How does a small helical protein grip a surface made mostly of loops? The site considered here, on an ester cyclase from Actinomycetes, mixes proline rings and exposed peptide backbone with a short stretch of helix and a few charged side chains. A binder must cover the nonpolar parts while compensating any polar groups it strips of water. Every structure and every effect on binding described here is computed, not measured.

Target sequence: MNANVTTIATAVGMLNDGDVDGYVTTLYAPDAAVHGFPPDFPPTRDGIGAFMRTLRAGVPDVRITAQDIVADGDRVAVRFTVTGTHTGEVFGNPGTGAAIDAEGITIVEFRDGQVVERWNRLDEVALHTQIGAIPAPA

Starting minibinder, 68 residues: LAEEFARASPEERREMRREMARIYAKEYGVNEARLLAALREMTDDQIVRLLKSKGGYLMKLLIEAYVR

Folding the sequences together gives this model.
């Protein structure tokens, strides 16, 4: 098994256990550059940490699941889902009790066993609809 | 603008939705009537958060979801 895939699995396990600091420091290099997250969060590993803490504060049961993984050398692509229950405030939206179920794809580049760059595309329309930031489809 | 909307009467809020649709439809190059319909589906609290969104982030998602 590709060592970089193992590192992703270990870090995601930490995140799902509520250890955001462990997730960030295990997976990301200190100088990692991050793309595709909301503009309120710095495009850095600290910004990813802040995003995950914000999400967990309002979705305490949040779970990130890797659905497909494709690795080629230092690049890994992951198709993932974000699931949980929106019980508290997320991005200014009070808890709705709604289920969160949003799909995403991310590509990461590794160097020396840590991510140095991440290109992320989460289904932001689905997420923001589910937390009540924008209206649900009729 | 968010604070102005939050202070506004129900009639003023309806007019502000029309104004938002006119201004932002021109800015983003989208159909004004469709954007107005989307804004009318939103609660007053949702509009306040939309107006507070950094860099038009939520407006762009709304347009992606319901207007384009």
């Amino acid at each position: 098994m590709n060592a970089n895939v193992t590192t992703i699995a270990t870090a995601v396990g930490m995140l799902n256990d509520g250890d955001v600091d462990g997730y960030v420091t295990t997976l990301y290099a200190p100088d990692a550059a991050v793309h595709g997250f909301p503009p309120d969060f710095p495009p850095t590993r600290d910004g990813i940490g802040a995003f995950m803490r914000t999400l967990r504060a309002g979705v305490p049961d949040v779970r990130i699941t890797a659905q497909d993984i494709v690795a080629d050398g230092d690049r890994v692509a992951v198709r993932f889902t974000v699931t949980g229950t929106h019980t508290g405030e997320v991005f200014g939206n009070p808890g709705t009790g709604a289920a969160i179920d949003a799909e995403g794809i991310t590509i990461v580049e590794f160097r020396d066993g840590q991510v140095v760059e991440r290109w992320n595309r989460l289904d932001e329309v689905a997420l923001h609809t589910q937390i009540g930031a924008i209206p649900a489809p009729a | 603008l968010a604070e102005e909307f939050a202070r506004a009467s129900p009639e003023e809020r309806r007019e502000m939705r029309r104004e938002m649709a006119r201004i932002y439809a021109k800015e983003y190059g989208v159909n004004e009537a469709r954007l107005l319909a989307a804004l009318r589906e939103m609660t007053d609290d949702q509009i306040v958060r939309l107006l507070k969104s950094k860099g038009g982030y939520l407006m762009k998602l709304l347009i992606e979801a319901y207007v384009r």

Each step mutates the parent sequence, meaning the best design so far, and is compared with it. Mutations are carried forward only when they improve the prediction.

The first step is p.Arg49Met/p.Tyr57Arg/p.Tyr66Met. The three original binder residues hydrogen-bond to target Asn93, Glu124 and the Pro135 backbone, respectively. Modelling this variant suggests far poorer binding. Binder Arg57 forms a salt bridge with target Glu124 but misses His128, which the tyrosine touched, and neither methionine keeps its predecessor's hydrogen bond. The new charge pair apparently cannot repay the combined losses.

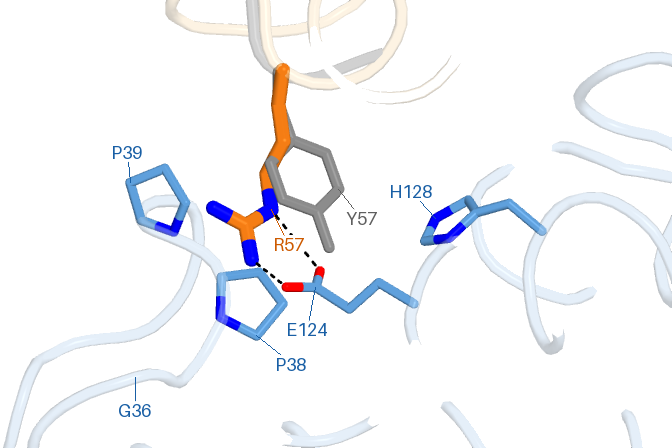
Binder p.Tyr57Arg near target Pro38, Pro39, Glu124 and His128, with the old side chain gray, the new one orange and target residues blue. Only one of the repeated predictions is pictured each time, with dashes for its possible hydrogen bonds; only those that persist from model to model count as bonds in the text.

Next is p.Glu41Arg, in binder helix 3, where the glutamate rests against target Pro135. This variant is expected to bind more tightly than the parent sequence, and replaces it. Arginine keeps the proline contact and adds a hydrogen bond to the backbone of target Ala136. The likely reason is that its guanidinium group can donate to a backbone carbonyl, which a carboxylate cannot.

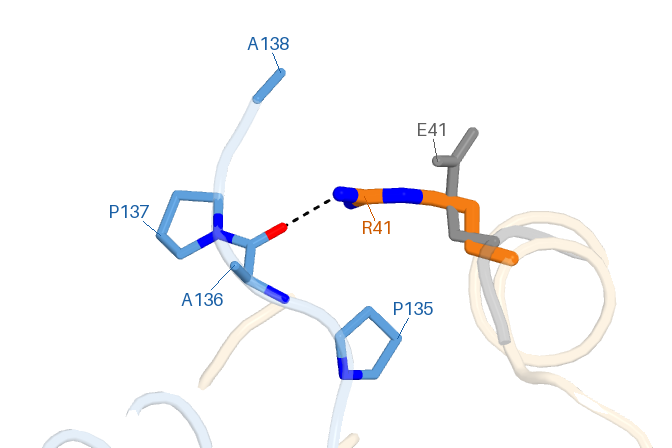
Binder p.Glu41Arg beside target Pro135 through Ala138.

In p.Arg49Leu/p.Tyr57Glu/p.Glu64Lys, the outgoing arginine touches target Gly92 and Asn93, the tyrosine spans Pro38, Pro39, Glu124 and His128, and the glutamate meets Val125. Applied together, these mutations yield a far looser binder in the prediction. No reliable bound structure emerges, so new contacts cannot be assigned. Repulsion between binder Glu57 and target Glu124 is one possible contributor.

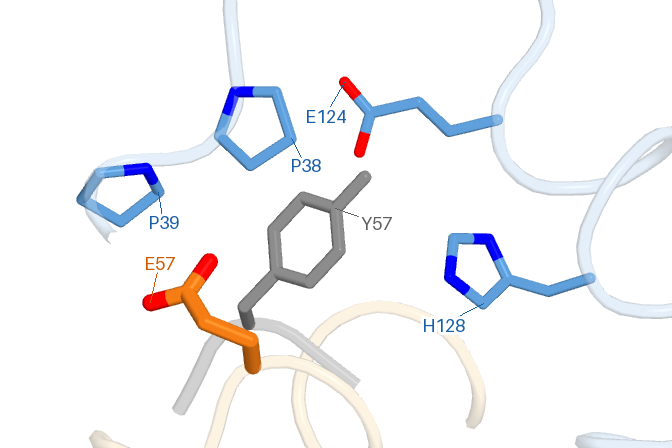
Binder p.Tyr57Glu with target Pro38, Pro39, Glu124 and His128.

The step p.Leu58Ala/p.Leu62Glu/p.Ala65Gln alters binder helix 5, where Leu58 lies against target His128, Leu62 against target Ile134 and Pro135, and Ala65 against target Val125. With these mutations in place, the binder is predicted to underperform the parent sequence by a wide margin. Its placement becomes uncertain. Shrinking one nonpolar side chain and making two others polar plausibly spoils the face that the helix presents.

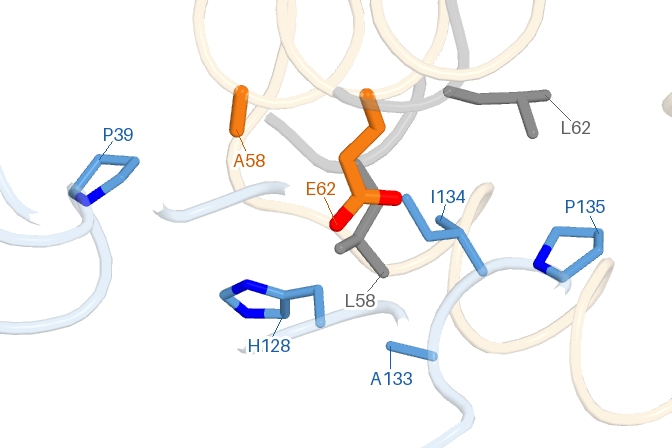
Binder p.Leu58Ala/p.Leu62Glu, overlaid on the parent's pose, near target Pro39, His128, Ile134 and Pro135.

Now take p.Arg41Leu, replacing the arginine that touches target Pro135 and bonds to the Ala136 backbone. Its predicted effect is to weaken binding. Leucine still meets the proline, but its side chain has no donor, which supports the idea that arginine's advantage lies in the hydrogen bond.

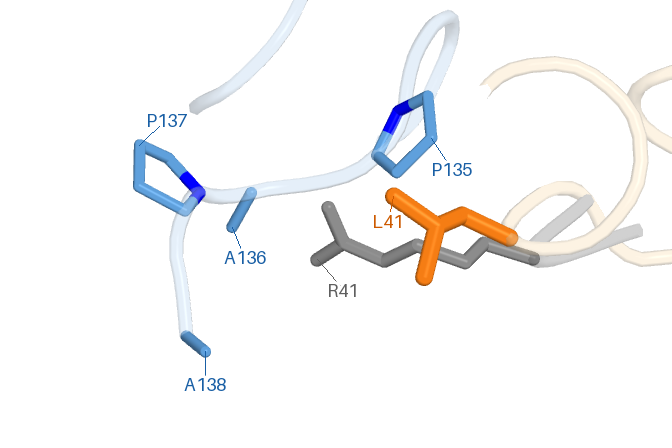
Binder p.Arg41Leu beside target Pro135 through Ala138.

The mutation p.Arg49Tyr changes a residue of binder helix 4 that lies along target Gly92 and hydrogen-bonds to Asn93. The calculation suggests much poorer binding. Tyrosine bonds to the backbone of target Phe91 and contacts Phe91, Gly92 and Ala133, but leaves Asn93, while binder Leu62 loses target Ile134. A rigid ring seems to win its new contacts at the expense of more useful ones.

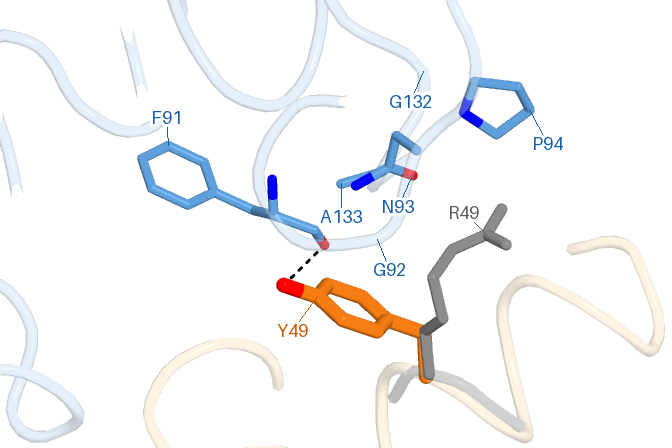
Binder p.Arg49Tyr with target Phe91, Gly92, Asn93 and Ala133.

Consider p.Asp45Ala/p.Leu61Ile/p.Tyr66Phe. The aspartate has no steady partner on the target, the leucine touches target Glu124 and His128, and the tyrosine lies on Pro135 and Pro137, bonding to the former's backbone. This variant is predicted to bind more tightly and becomes the parent sequence. Binder Ile61 adds target Val125, and Phe66 exchanges the hydrogen bond for contact with target Ala136. Binder Leu58 gains target Ala133 and Ile134, though binder Leu62 loses target Pro135. Better nonpolar packing may explain the gain, but this step alone credits no single mutation.

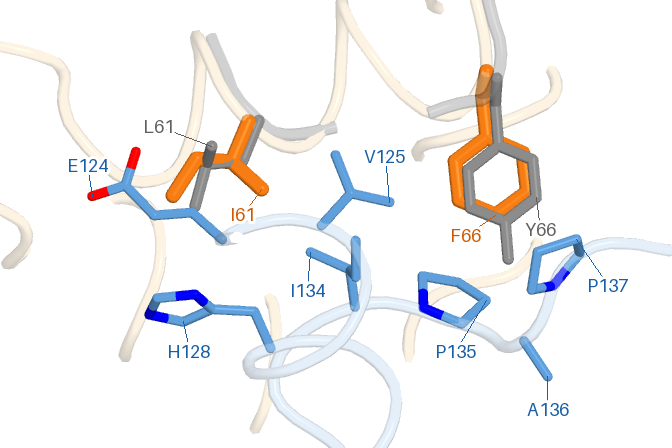
Binder p.Leu61Ile/p.Tyr66Phe near target Glu124, Val125, His128 and Ile134 through Pro137.

In p.Gln46Phe/p.Ile61Leu/p.Phe66Arg, the glutamine initially bonds to the backbone of target Gly132, the isoleucine sits on the target helix, and the phenylalanine covers target Pro135 through Pro137. The combination yields a far looser binder in the model. The binder shifts, with Phe46 meeting target His128, Ala133 and Ile134, and Arg66 bonding to target Thr129 and the Pro135 backbone. Binder Thr43 gains hydrogen bonds, but Arg49 leaves target Gly92 and Asn93. The rearrangement appears to cost more than the new bonds return.

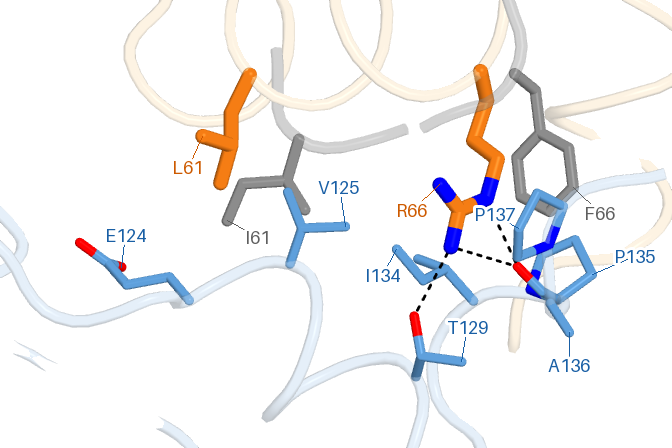
Binder p.Ile61Leu/p.Phe66Arg near target Glu124, Val125, Thr129, Pro135 and Pro137.

The next step is p.Ile61Leu alone, where isoleucine contacts target Glu124, Val125 and His128. With leucine in place, the binder is predicted to underperform the parent sequence. The contact with target Val125 disappears, and binder Leu58 loses target Ala133 and Ile134. Because the two side chains are isomers, shape is the probable cause: branching nearer the backbone seems to fit better here.

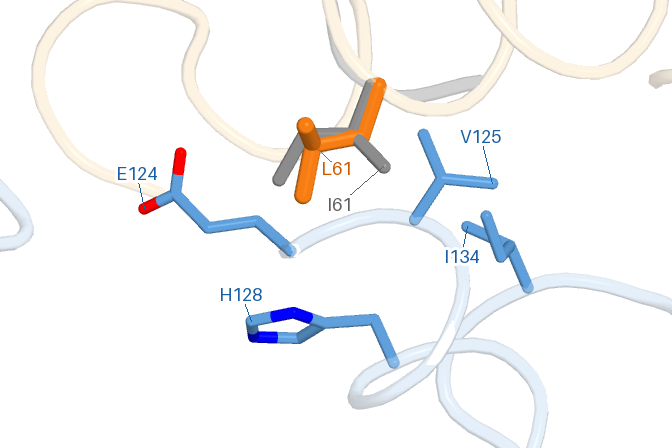
Binder p.Ile61Leu with target Glu124, Val125, His128 and Ile134.

The step p.Ala25Gly/p.Arg41Gln/p.Phe66Tyr changes an alanine with no steady target contact and two residues that both engage target Pro135 and Ala136. Its computed effect is to weaken binding. Binder Gln41 loses the bond to target Ala136, although Tyr66 bonds to the backbone of both target residues. The loss of arginine may contribute, as may glycine's tendency to loosen a helix, so the tyrosine cannot be judged separately.

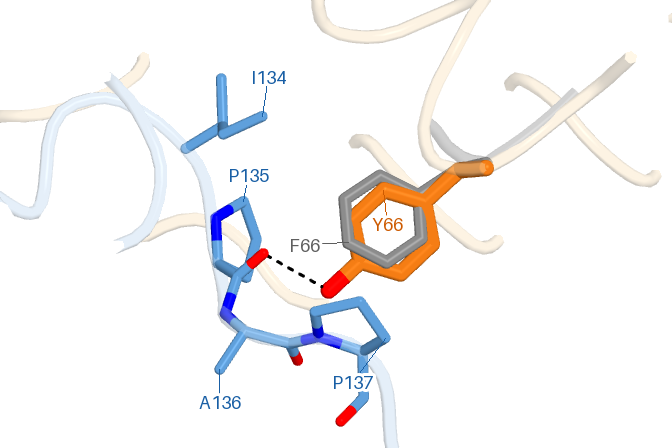
Binder p.Phe66Tyr beside target Ile134 through Pro137.

With p.Arg41Trp/p.Lys54Leu/p.Ile61Ser, three regions change: the arginine at target Pro135 and Ala136, the lysine at target Asp40, and the isoleucine on the target helix. Modelling suggests far poorer binding. There is no dependable complex to inspect, though tryptophan may miss arginine's hydrogen bond, and small, polar serine is unlikely to replace isoleucine's packing.

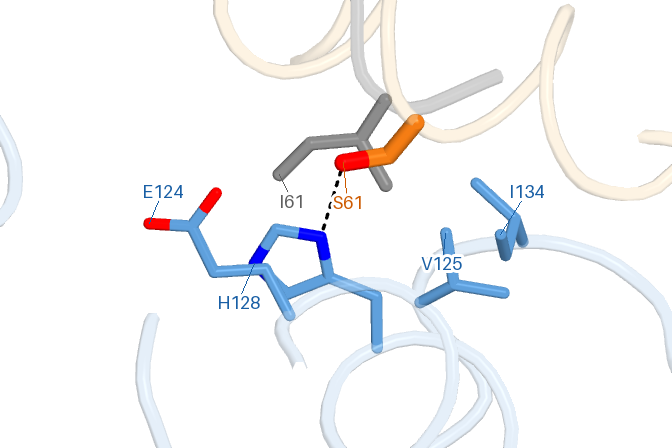
Binder p.Ile61Ser with target Glu124, Val125, His128 and Ile134.

The mutation p.Gln46Thr shortens the binder side chain that bonds to the backbone of target Gly132. This variant is expected to bind much less tightly than the parent sequence. Threonine bonds to the backbone of target Ala133 instead. Binder Arg49 loses its packing on target Gly92 and its bond to Asn93, and binder Leu58 loses target Ala133. Glutamine's reach may set a spacing on which its neighbours depend.

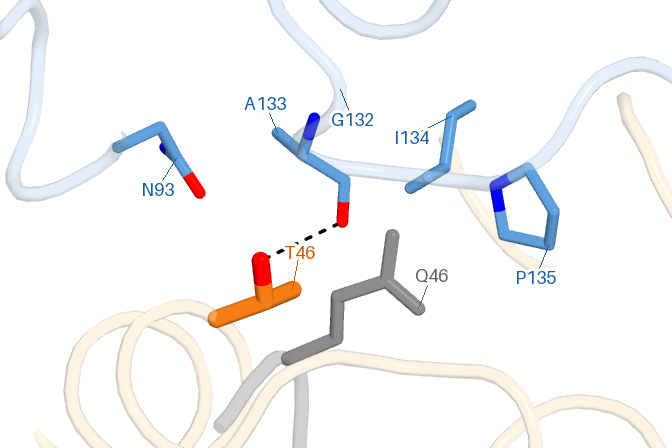
Binder p.Gln46Thr near target Asn93, Gly132 and Ala133.

Next, p.Ile61Tyr puts an aromatic ring where isoleucine meets target Glu124, Val125 and His128. Applied to this binder, it yields far looser predicted binding. Tyrosine touches the same residues, but binder Tyr57 loses target Glu124 and binder Ala65 loses target Val125. The ring probably takes up room that its neighbours need.

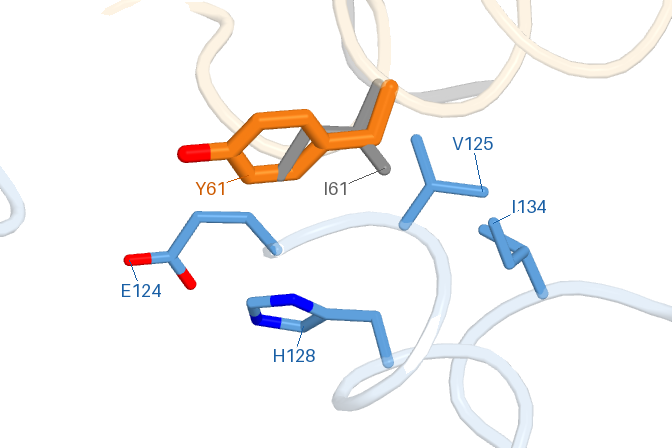
Binder p.Ile61Tyr with target Glu124, Val125, His128 and Ile134.

In p.Tyr57Met, the outgoing tyrosine links target Pro38 and Pro39 with Glu124 and His128, hydrogen-bonding to the glutamate. With methionine in place, the binder is predicted to fall short of the parent sequence. Only the proline contacts survive. A flexible nonpolar chain apparently serves the target loop, whereas the ring and its hydroxyl engage the target helix as well.

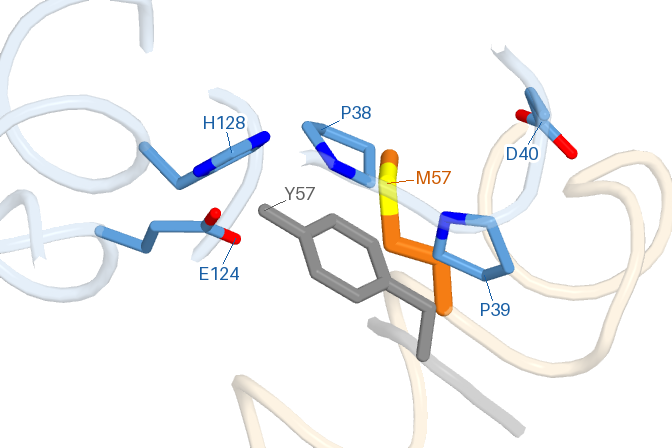
Binder p.Tyr57Met near target Pro38, Pro39, Glu124 and His128.

The step p.Arg49Glu/p.Tyr57Phe/p.Glu64Ala replaces an arginine bonded to target Gly92 and Asn93, a tyrosine bonded to Glu124, and a glutamate resting on Val125. What it does to modelled binding is weaken it. Those hydrogen bonds all vanish: binder Glu49 touches only target Gly92, Phe57 keeps the target prolines and Glu124 but not His128, and Ala64 just grazes target Val125. The missing donors are a likely cause, though their separate shares are unknown.

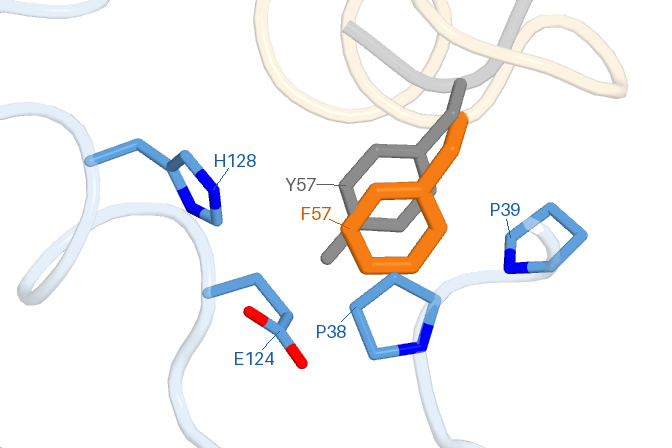
Binder p.Tyr57Phe with target Pro38, Pro39, Glu124 and His128.

In p.Ala38Gln/p.Arg41Leu/p.Leu58Met, the alanine scarcely reaches target Pro135, the arginine bonds to Ala136, and the leucine sits among His128, Ala133 and Ile134. The calculation suggests much poorer binding. Binder Gln38 remains marginal, Leu41 lacks the hydrogen bond, and Met58 keeps only target His128, which binder Tyr57 now loses. Since p.Arg41Leu alone carries a smaller penalty in an earlier parent, thinner packing around position 58 may add to it.

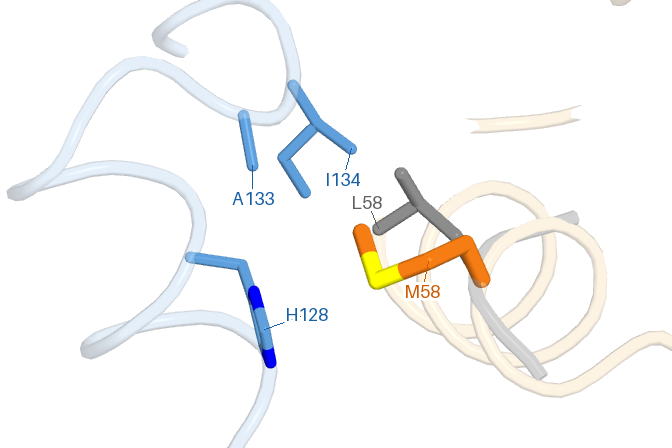
Binder p.Leu58Met beside target His128, Ala133 and Ile134.

The mutation p.Ile61Arg introduces a positive charge where isoleucine lies against target Glu124, Val125 and His128. This variant is predicted to bind far less tightly than the parent sequence. Arginine forms a salt bridge with target Glu124 but abandons the other two residues. Binder Tyr57 gains a bond to target His128, while binder Ala65 loses target Val125. An ion pair, costly to desolvate, seems a poor exchange for compact nonpolar packing.

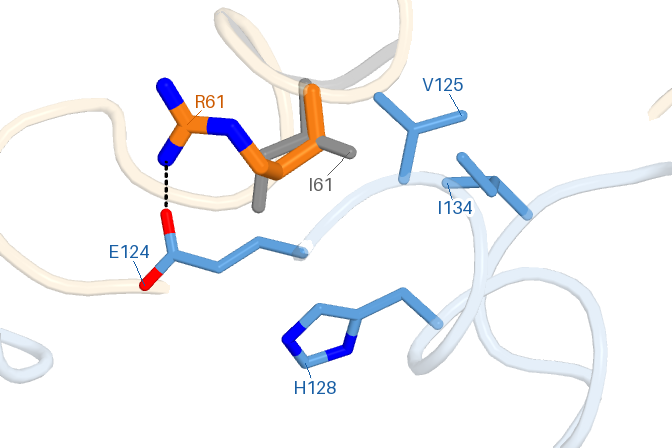
Binder p.Ile61Arg with target Glu124, Val125, His128 and Ile134.

Now consider p.Met42Arg/p.Lys54His/p.Phe66Val, whose original residues touch target Pro135, Asp40, and Pro135 through Pro137, respectively. Together the mutations yield a much looser binder in the prediction. The complex is too uncertain for contacts to explain this, though reduced nonpolar cover for the target prolines is a possibility.

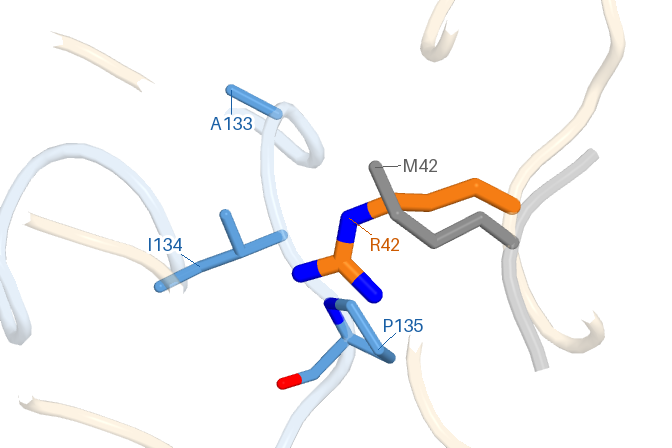
Binder p.Met42Arg beside target Ala133, Ile134 and Pro135.

In p.Gly55Glu/p.Ile61Leu/p.Phe66Asn, the glycine occupies a binder loop without steady target contact, the isoleucine meets the target helix, and the phenylalanine covers target Pro135 through Pro137. With these mutations in place, the binder is predicted to outperform the parent sequence, and all three are kept. Binder Glu55 reaches target Pro39, Asn66 bonds to the backbone of target Pro135, and binder Leu62 regains that proline. Binder Leu61 again gives up target Val125, and Leu58 loses target Ala133 and Ile134. As p.Ile61Leu alone is unfavourable, one or both of its companions presumably outweigh it.

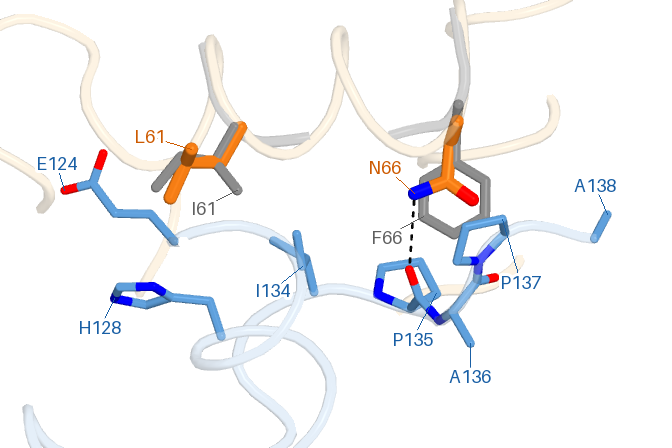
Binder p.Ile61Leu/p.Phe66Asn near target Glu124, His128 and Ile134 through Ala138.

This variant is the best of the series, with far better predicted binding than the start, from which it differs by p.Glu41Arg/p.Asp45Ala/p.Gly55Glu/p.Tyr66Asn.

Final sequence: LAEEFARASPEERREMRREMARIYAKEYGVNEARLLAALRRMTDAQIVRLLKSKEGYLMKLLIEANVR

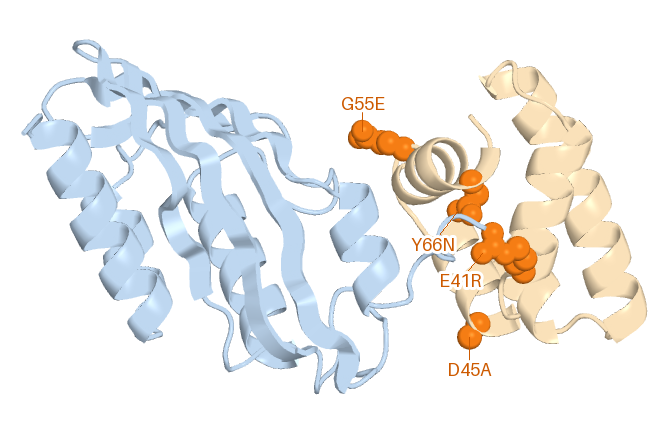
The whole final complex, with the target pale blue, the binder pale orange and side chains that differ from the start as orange spheres.

For this target, the predictions favor a compact nonpolar face on binder helix 5, bordered by well-placed hydrogen-bond donors. Binder Leu58, Leu62 and Ala65, together with position 61, cover target Val125, His128, Ile134 and Pro135. Position 61 suits a branched aliphatic side chain, with isoleucine ahead in the direct comparison even though the best design carries leucine. Position 57 suits tyrosine, which spans target Pro38, Pro39 and His128 while bonding to Glu124.

Around that face, the predictions favor donors with reach: binder Arg41 for the backbone of target Ala136, Gln46 for that of target Gly132, and Arg49 for target Gly92 and Asn93. Binder Ala45, Glu55 and Asn66 have support only in combination with other mutations, and position 66 appears to accept either an aromatic ring or a small amide. The models argue against a bulky ring or a positive charge at 61, against threonine at 46 or tyrosine at 49, and against making the nonpolar face polar. They also discourage adding a salt bridge or hydrogen bond at the price of contacts that neighbouring residues already make.